# Editing a minibinder against an ASCH domain protein

The target is an ASCH domain-containing protein from Lactobacillaceae: MNPAVYFEQAKQVLNLPADAKLTSAYKFGDQAEQTNQLGALVVAGTKTATASAADLYEADEPLPQVGEYDVVLDANDEPLCVTKTDSVTIKPFSEVDATHAYREGEGDRSLAYWRQVHQDFFEAEYQEMGRKFDLEQAPIVLEQFHVIYPVKSEVSDFSD

The starting minibinder has 69 residues: MSYEFIVPREDAYKFRRIARKGGVIFAGSPYSPDYARFVLWDVSRSLVRKIVEAADDEGIEYEVREIED

In the starting model, the binder's first helix faces an acidic target loop (Glu58, Asp60 and Glu61) and reaches target Met129. The following binder loop rests on target Leu22 and Ser24, while the binder's strands meet target Asn2, Pro3, Lys27, Leu73 and Asp77.

All structures and outcomes here are computed predictions, and none has been checked by experiment. Each candidate is compared with the parent sequence, meaning the best design so far, and edits are always to the binder.

## The binder loop and its neighbors

The first candidate changes isoleucine 25 to leucine and tyrosine 31 to alanine, and predicted binding is much stronger. Leu25 keeps the contacts with target Leu22 and Ser24 and adds Pro3, Ala4 and Ala25. Position 31 makes no lasting contact in either form. Elsewhere, binder Arg16 and Arg20 gain salt bridges to the acidic loop, while binder Gly28 loses a backbone hydrogen bond to target Lys27. Leucine branches farther from the backbone than isoleucine and may fit this patch better, though the edits are not tested separately. Both enter the parent sequence.

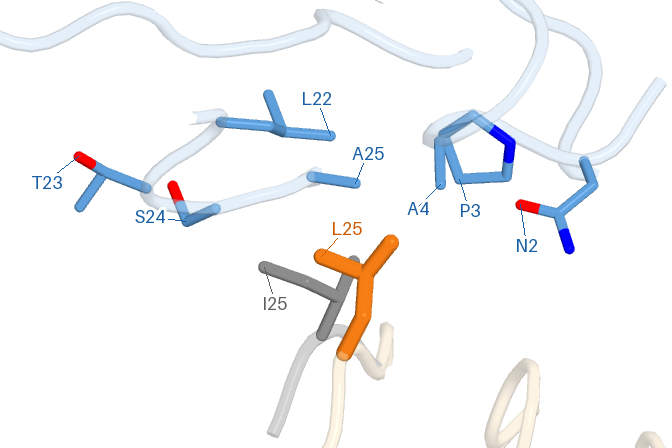
Isoleucine 25 to leucine beside target Pro3, Leu22 and Ser24, with the old side chain gray, the new one orange and target residues blue. Each close-up shows one of several predicted models, with close polar atoms joined by dashes; the description keeps to bonds found in a majority of the models.

Changing arginine 17 to asparagine, leucine 25 to glycine and aspartate 69 to glycine makes predicted affinity fall sharply. The binder can no longer be placed reliably, so only the old contacts offer clues. Glycine has no side chain to cover the target patch around Pro3 and Leu22, and asparagine lacks arginine's reach toward target Glu58.

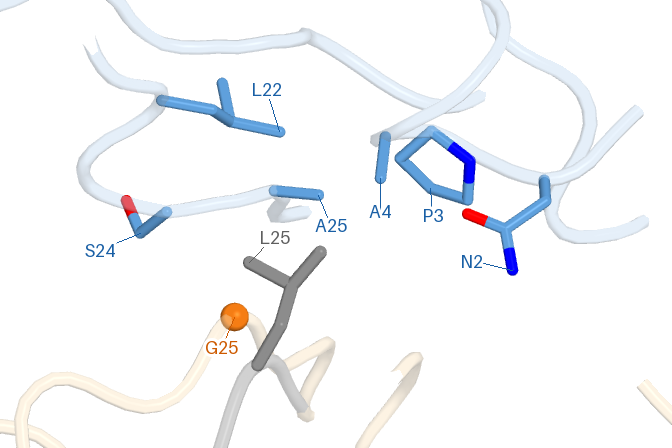
Leucine 25 to glycine, near target Pro3, Leu22 and Ser24.

A candidate with lysine 21 to leucine, leucine 25 to histidine and alanine 27 to isoleucine is far inferior by the score. Its binding geometry is uncertain. Histidine's polar ring may suit target Pro3 and Leu22 poorly, and position 21 gives up a positive charge near target Asp60.

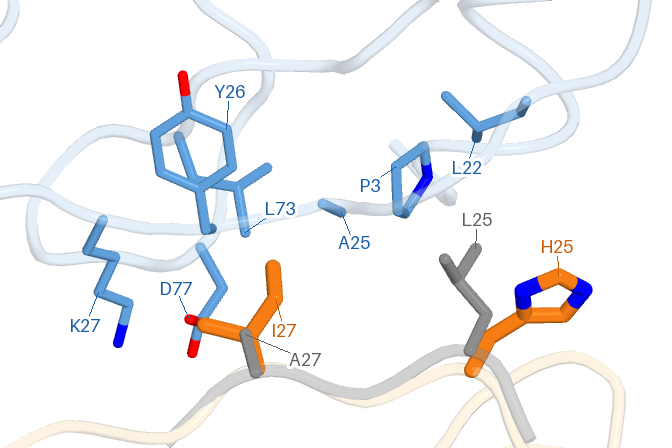
Leucine 25 to histidine and alanine 27 to isoleucine, overlaid on the parent's pose near target Pro3, Leu22 and Leu73.

## The binder strands and the helix alongside

The combination of arginine 20 to lysine, proline 30 to asparagine and tryptophan 41 to tyrosine is computed to be highly unfavorable. Lys20 keeps the salt bridge to target Glu61 but loses Asp60 and Glu58, and binder Arg16 loses its bridge too. Binder Tyr41 still lies against target Asn2 and Pro3, while binder Asn30 gains hydrogen bonds to target Asp30. The new bonds apparently cannot make up for what is lost.

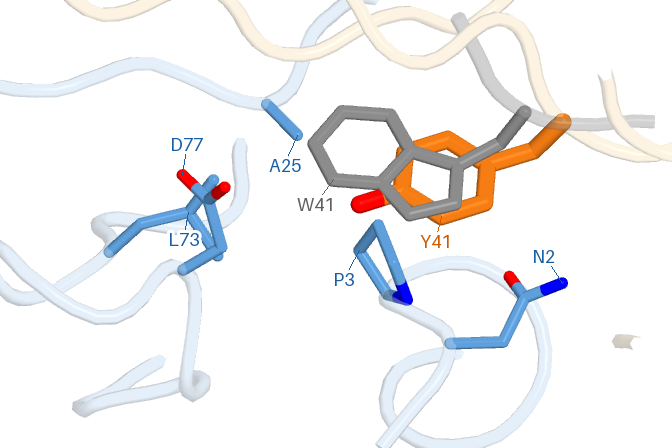
Tryptophan 41 to tyrosine, with target Asn2, Pro3 and Leu73.

With alanine 27 to leucine, glycine 28 to glutamine and proline 30 to valine, predicted affinity rises. Where alanine only grazes the surface, Leu27 settles against target Tyr26, Lys27 and Leu73. Gln28 finds no regular partner, and Val30 touches target Asp30 as proline does. Binder Trp41 adds target Ala25, binder Arg20 shifts a salt bridge from target Glu61 to Glu58, and binder Ser29 loses its hydrogen bond to target Lys27. Fuller nonpolar packing at position 27 is a plausible cause, but no edit is isolated. All three pass into the parent sequence.

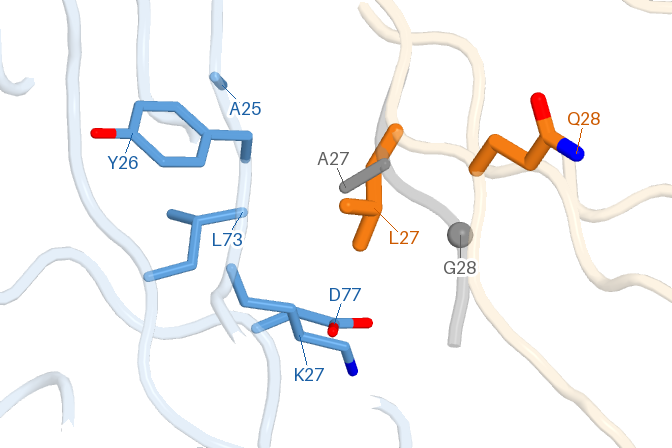
Alanine 27 to leucine and glycine 28 to glutamine, beside target Tyr26, Lys27 and Leu73.

Next come arginine 9 to lysine, tyrosine 13 to arginine and glutamate 53 to glutamine. Predicted binding is much weaker. Lys9 preserves the salt bridge to target Glu128, and position 53 stays off the interface. Arg13 still meets target Met129 and adds bonds to Glu58 and the Leu56 backbone, while binder Arg20 moves its bridge from target Glu58 to Glu61. These contacts do not readily explain the decline.

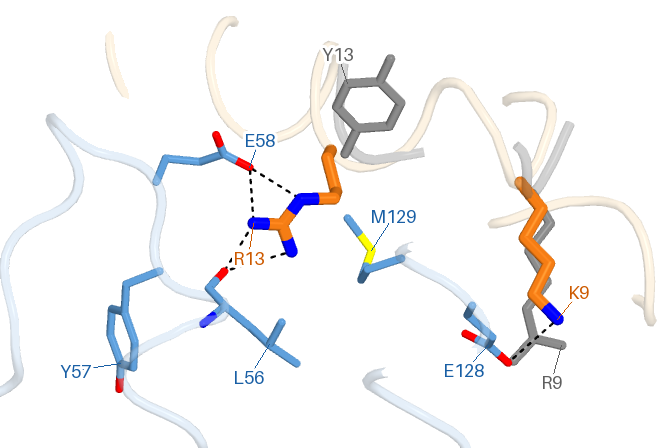
Tyrosine 13 to arginine and arginine 9 to lysine, with target Glu58, Glu128 and Met129.

Editing arginine 9 to valine and serine 29 to proline is predicted to destabilize the complex severely. No dependable arrangement emerges. Valine cannot replace the salt bridge to target Glu128, and although Ser29 only brushes target Lys27, a proline there may distort the binder's strand.

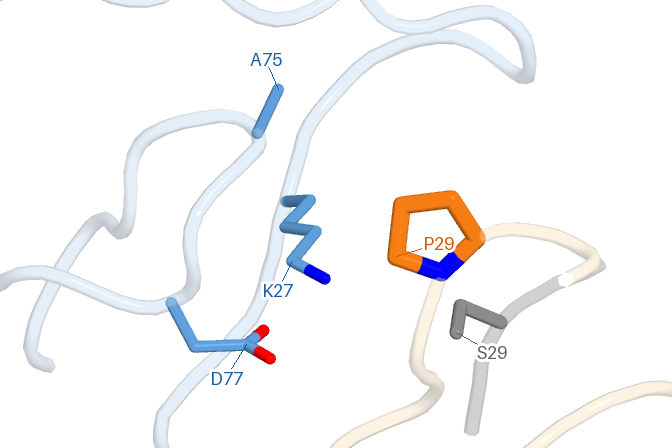
Serine 29 to proline, near target Lys27, Ala75 and Asp77.

## The acidic loop and the packing surface

Predicted affinity drops steeply with arginine 20 to proline, leucine 25 to tryptophan and aspartate 69 to histidine. The model leaves the binder's position unresolved. Proline forfeits the bridges to target Glu58 and Asp60 and tends to break helices, while tryptophan may be too bulky beside target Pro3 and Leu22. The hydrogen bond from binder Asp69 to target Asn2 is also at risk.

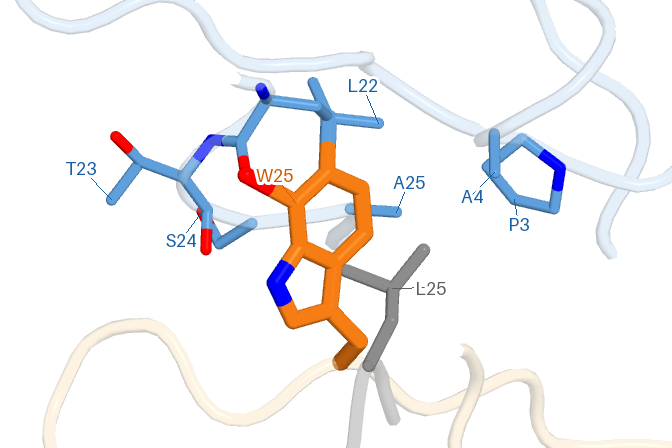
Leucine 25 to tryptophan, among target Pro3, Leu22 and Ser24.

Pairing arginine 16 to tyrosine with arginine 17 to histidine is computed to be very unfavorable. In the parent sequence, these arginines form salt bridges with target Glu61 and Glu58, respectively. The new contacts are uncertain, but two largely neutral rings would offer less attraction to an acidic loop.

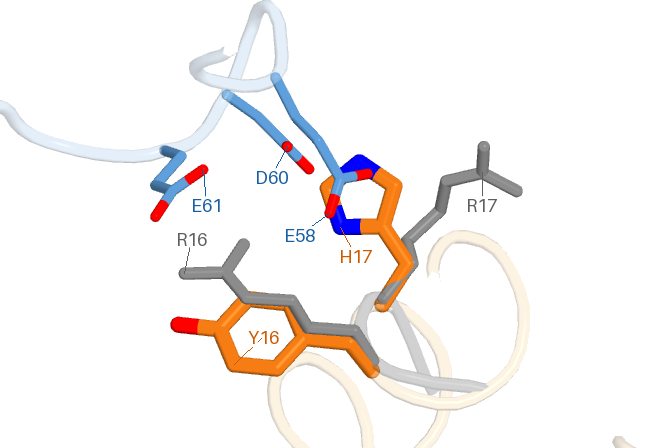
Arginine 16 to tyrosine and arginine 17 to histidine, superposed on the parent's pose by target Glu58, Asp60 and Glu61.

Another candidate takes serine 29 to isoleucine, tryptophan 41 to lysine and aspartate 42 to leucine, giving far weaker predicted binding. The modelled complex is too uncertain to inspect. Lysine probably cannot replace the broad ring that covers target Asn2, Pro3, Ala25 and Leu73, and leucine's side chain cannot keep aspartate's hydrogen bond to target Asn2.

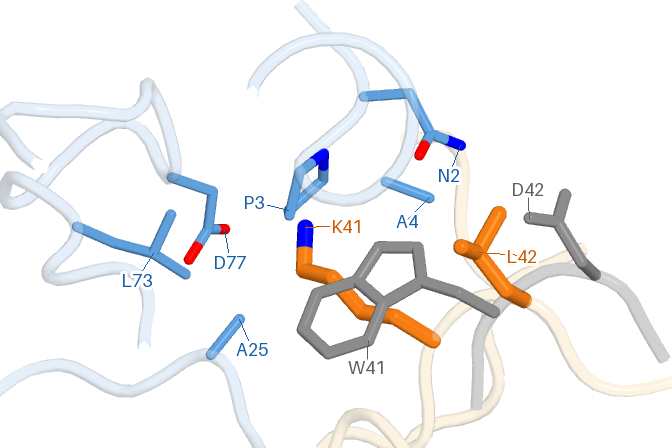
Tryptophan 41 to lysine and aspartate 42 to leucine, with target Asn2, Pro3 and Leu73.

With arginine 20 to tyrosine and aspartate 69 to asparagine, the design is markedly inferior by the score. Tyr20 leans on target Pro62, giving up the salt bridges to Glu58 and Asp60 and a hydrogen bond to the Asp60 backbone. Asn69 only skims target Asn2. Ring packing seems a poor exchange for these polar contacts.

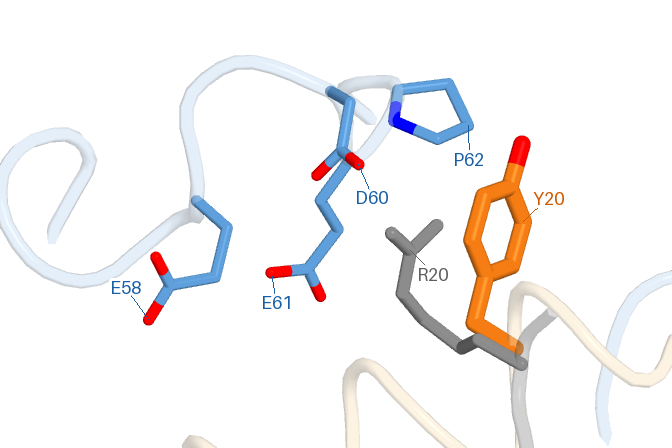
Arginine 20 to tyrosine, beside target Glu58, Asp60, Glu61 and Pro62.

Together, arginine 9 to alanine, leucine 27 to methionine and arginine 37 to tyrosine are predicted to destabilize the complex greatly. The binder has no clear placement. The edits remove the charged partners of target Glu128 and Asp77, and flexible methionine may fit less snugly against target Tyr26 and Leu73.

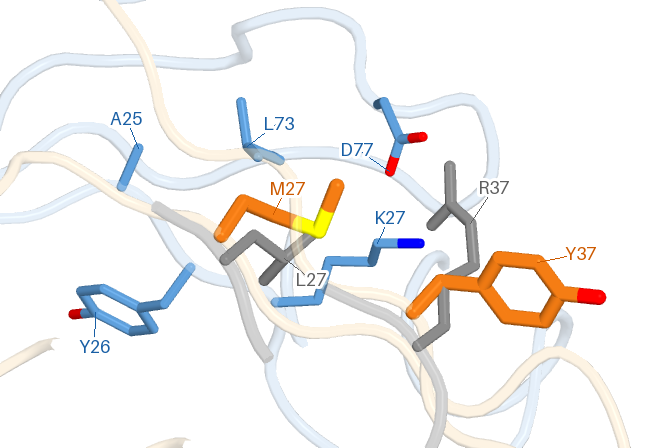
Leucine 27 to methionine and arginine 37 to tyrosine, near target Tyr26, Lys27, Leu73 and Asp77.

The edits arginine 16 to phenylalanine, arginine 37 to tyrosine and aspartate 69 to histidine bring a large fall in predicted affinity. No trustworthy structure results, but neither neutral ring could keep arginine's salt bridge, to target Glu61 or Asp77. Binder Arg37 also sits near the positive target Lys27, and any relief from that repulsion appears insufficient.

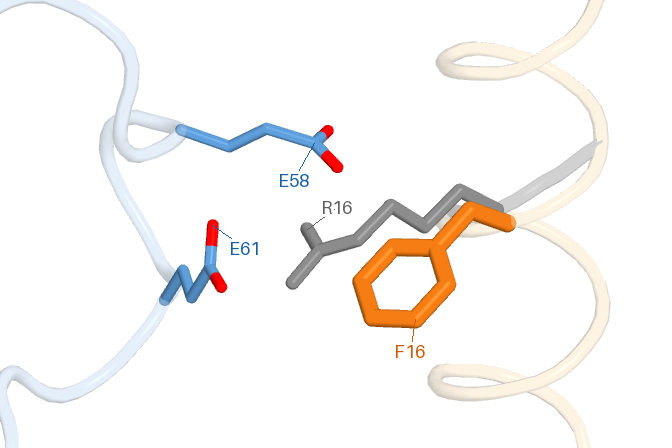
Arginine 16 to phenylalanine, laid over the parent's pose with target Glu58 and Glu61.

A candidate carrying arginine 16 to glutamine, arginine 17 to lysine and leucine 27 to tyrosine is predicted to bind much more weakly. How it would sit is unclear. Lysine retains a charge that could pair with target Glu58, but glutamine has none for Glu61, and tyrosine may crowd the target surface at Tyr26 and Leu73.

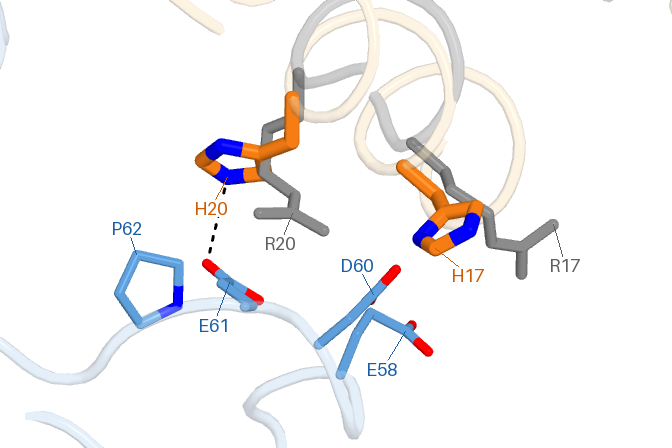
Arginine 20 to histidine and arginine 17 to histidine, the edits of the following candidate, beside target Glu58, Asp60 and Glu61.

Changing arginine 17 to histidine and arginine 20 to histidine is computed to be strongly unfavorable. His17 hydrogen-bonds to target Asp60 and His20 touches target Glu61, but the salt bridges from both positions disappear. Merely reaching the loop seems less useful than bringing it a positive charge.

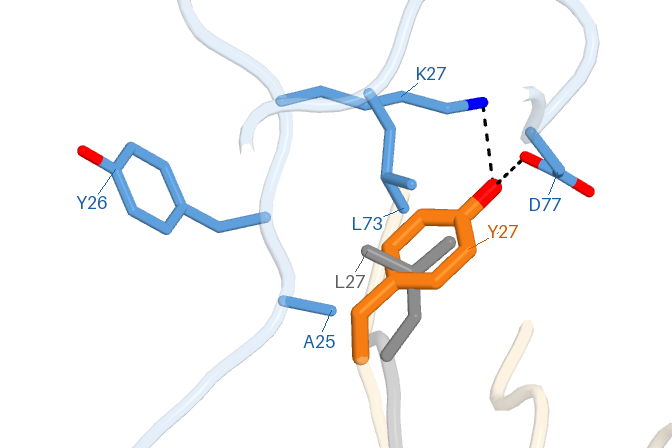
Leucine 27 to tyrosine, from the preceding candidate, with target Tyr26, Lys27 and Leu73.

Predicted affinity falls a long way with arginine 20 to threonine and aspartate 69 to arginine. Short, neutral Thr20 retains only a contact with target Glu61, Arg69 lets go of target Asn2, and binder Leu25 slips off target Pro3. Losses in both regions may contribute.

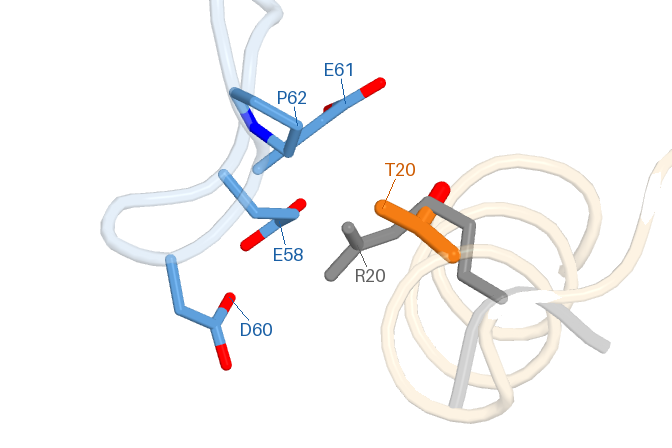
Arginine 20 to threonine, facing target Glu58, Asp60 and Glu61.

Combining arginine 20 to asparagine, serine 29 to glutamine and valine 39 to arginine yields a much inferior candidate by the score. Gln29 gains a hydrogen bond to target Lys27, and Arg39 a salt bridge to target Asp77. However, Asn20 leaves the acidic loop, and binder Arg17 and Trp41 lose some packing. The added bonds apparently do not compensate.

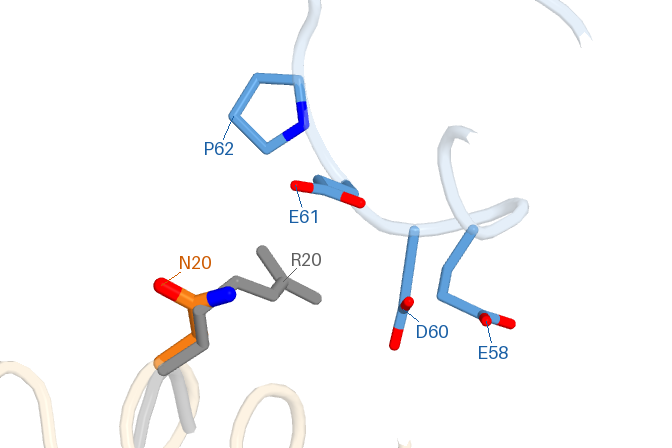
Arginine 20 to asparagine, with target Glu58, Asp60 and Glu61.

## The interface as a whole

The best design carries isoleucine 25 to leucine, alanine 27 to leucine, glycine 28 to glutamine, proline 30 to valine and tyrosine 31 to alanine. Its predicted binding is much stronger than the starting design's, and its interface is modelled with confidence.

Its sequence is: MSYEFIVPREDAYKFRRIARKGGVLFLQSVASPDYARFVLWDVSRSLVRKIVEAADDEGIEYEVREIED

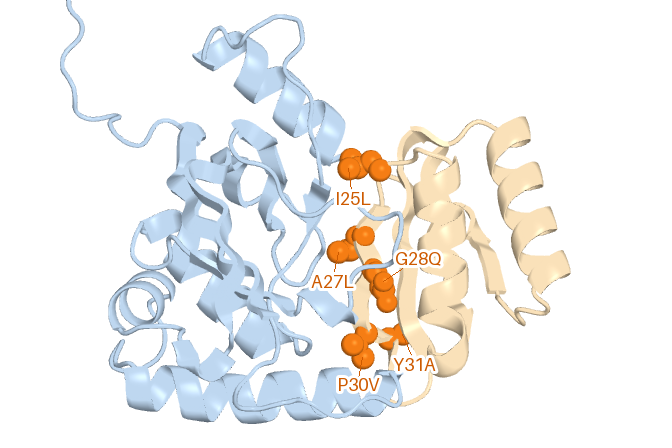
The whole complex, with the target pale blue, the binder pale orange and side chains that differ from the start as orange spheres.

The predictions favor long, positive side chains on the binder's first helix: Arg16, Arg17, Arg20 and Lys21 facing target Glu58, Asp60 and Glu61, and Arg9 facing target Glu128. Every candidate that replaces Arg20 fares much worse, even with lysine, though each also carries other edits.

They also favor well-fitted nonpolar packing, with binder Leu25 against target Pro3 and Leu22, binder Leu27 against target Tyr26 and Leu73, and the large ring of binder Trp41 across target Pro3, Ala25 and Leu73. Around these, binder Asp42 and Asp69 hydrogen-bond to target Asn2, binder Arg37 pairs with target Asp77, and binder Tyr13 covers target Met129.

As far as grouped edits can show, the changes to avoid are neutralizing the helix arginines, making the two leucines much smaller, bulkier or more polar, giving up the tryptophan, and introducing proline into the contacting helix or strand.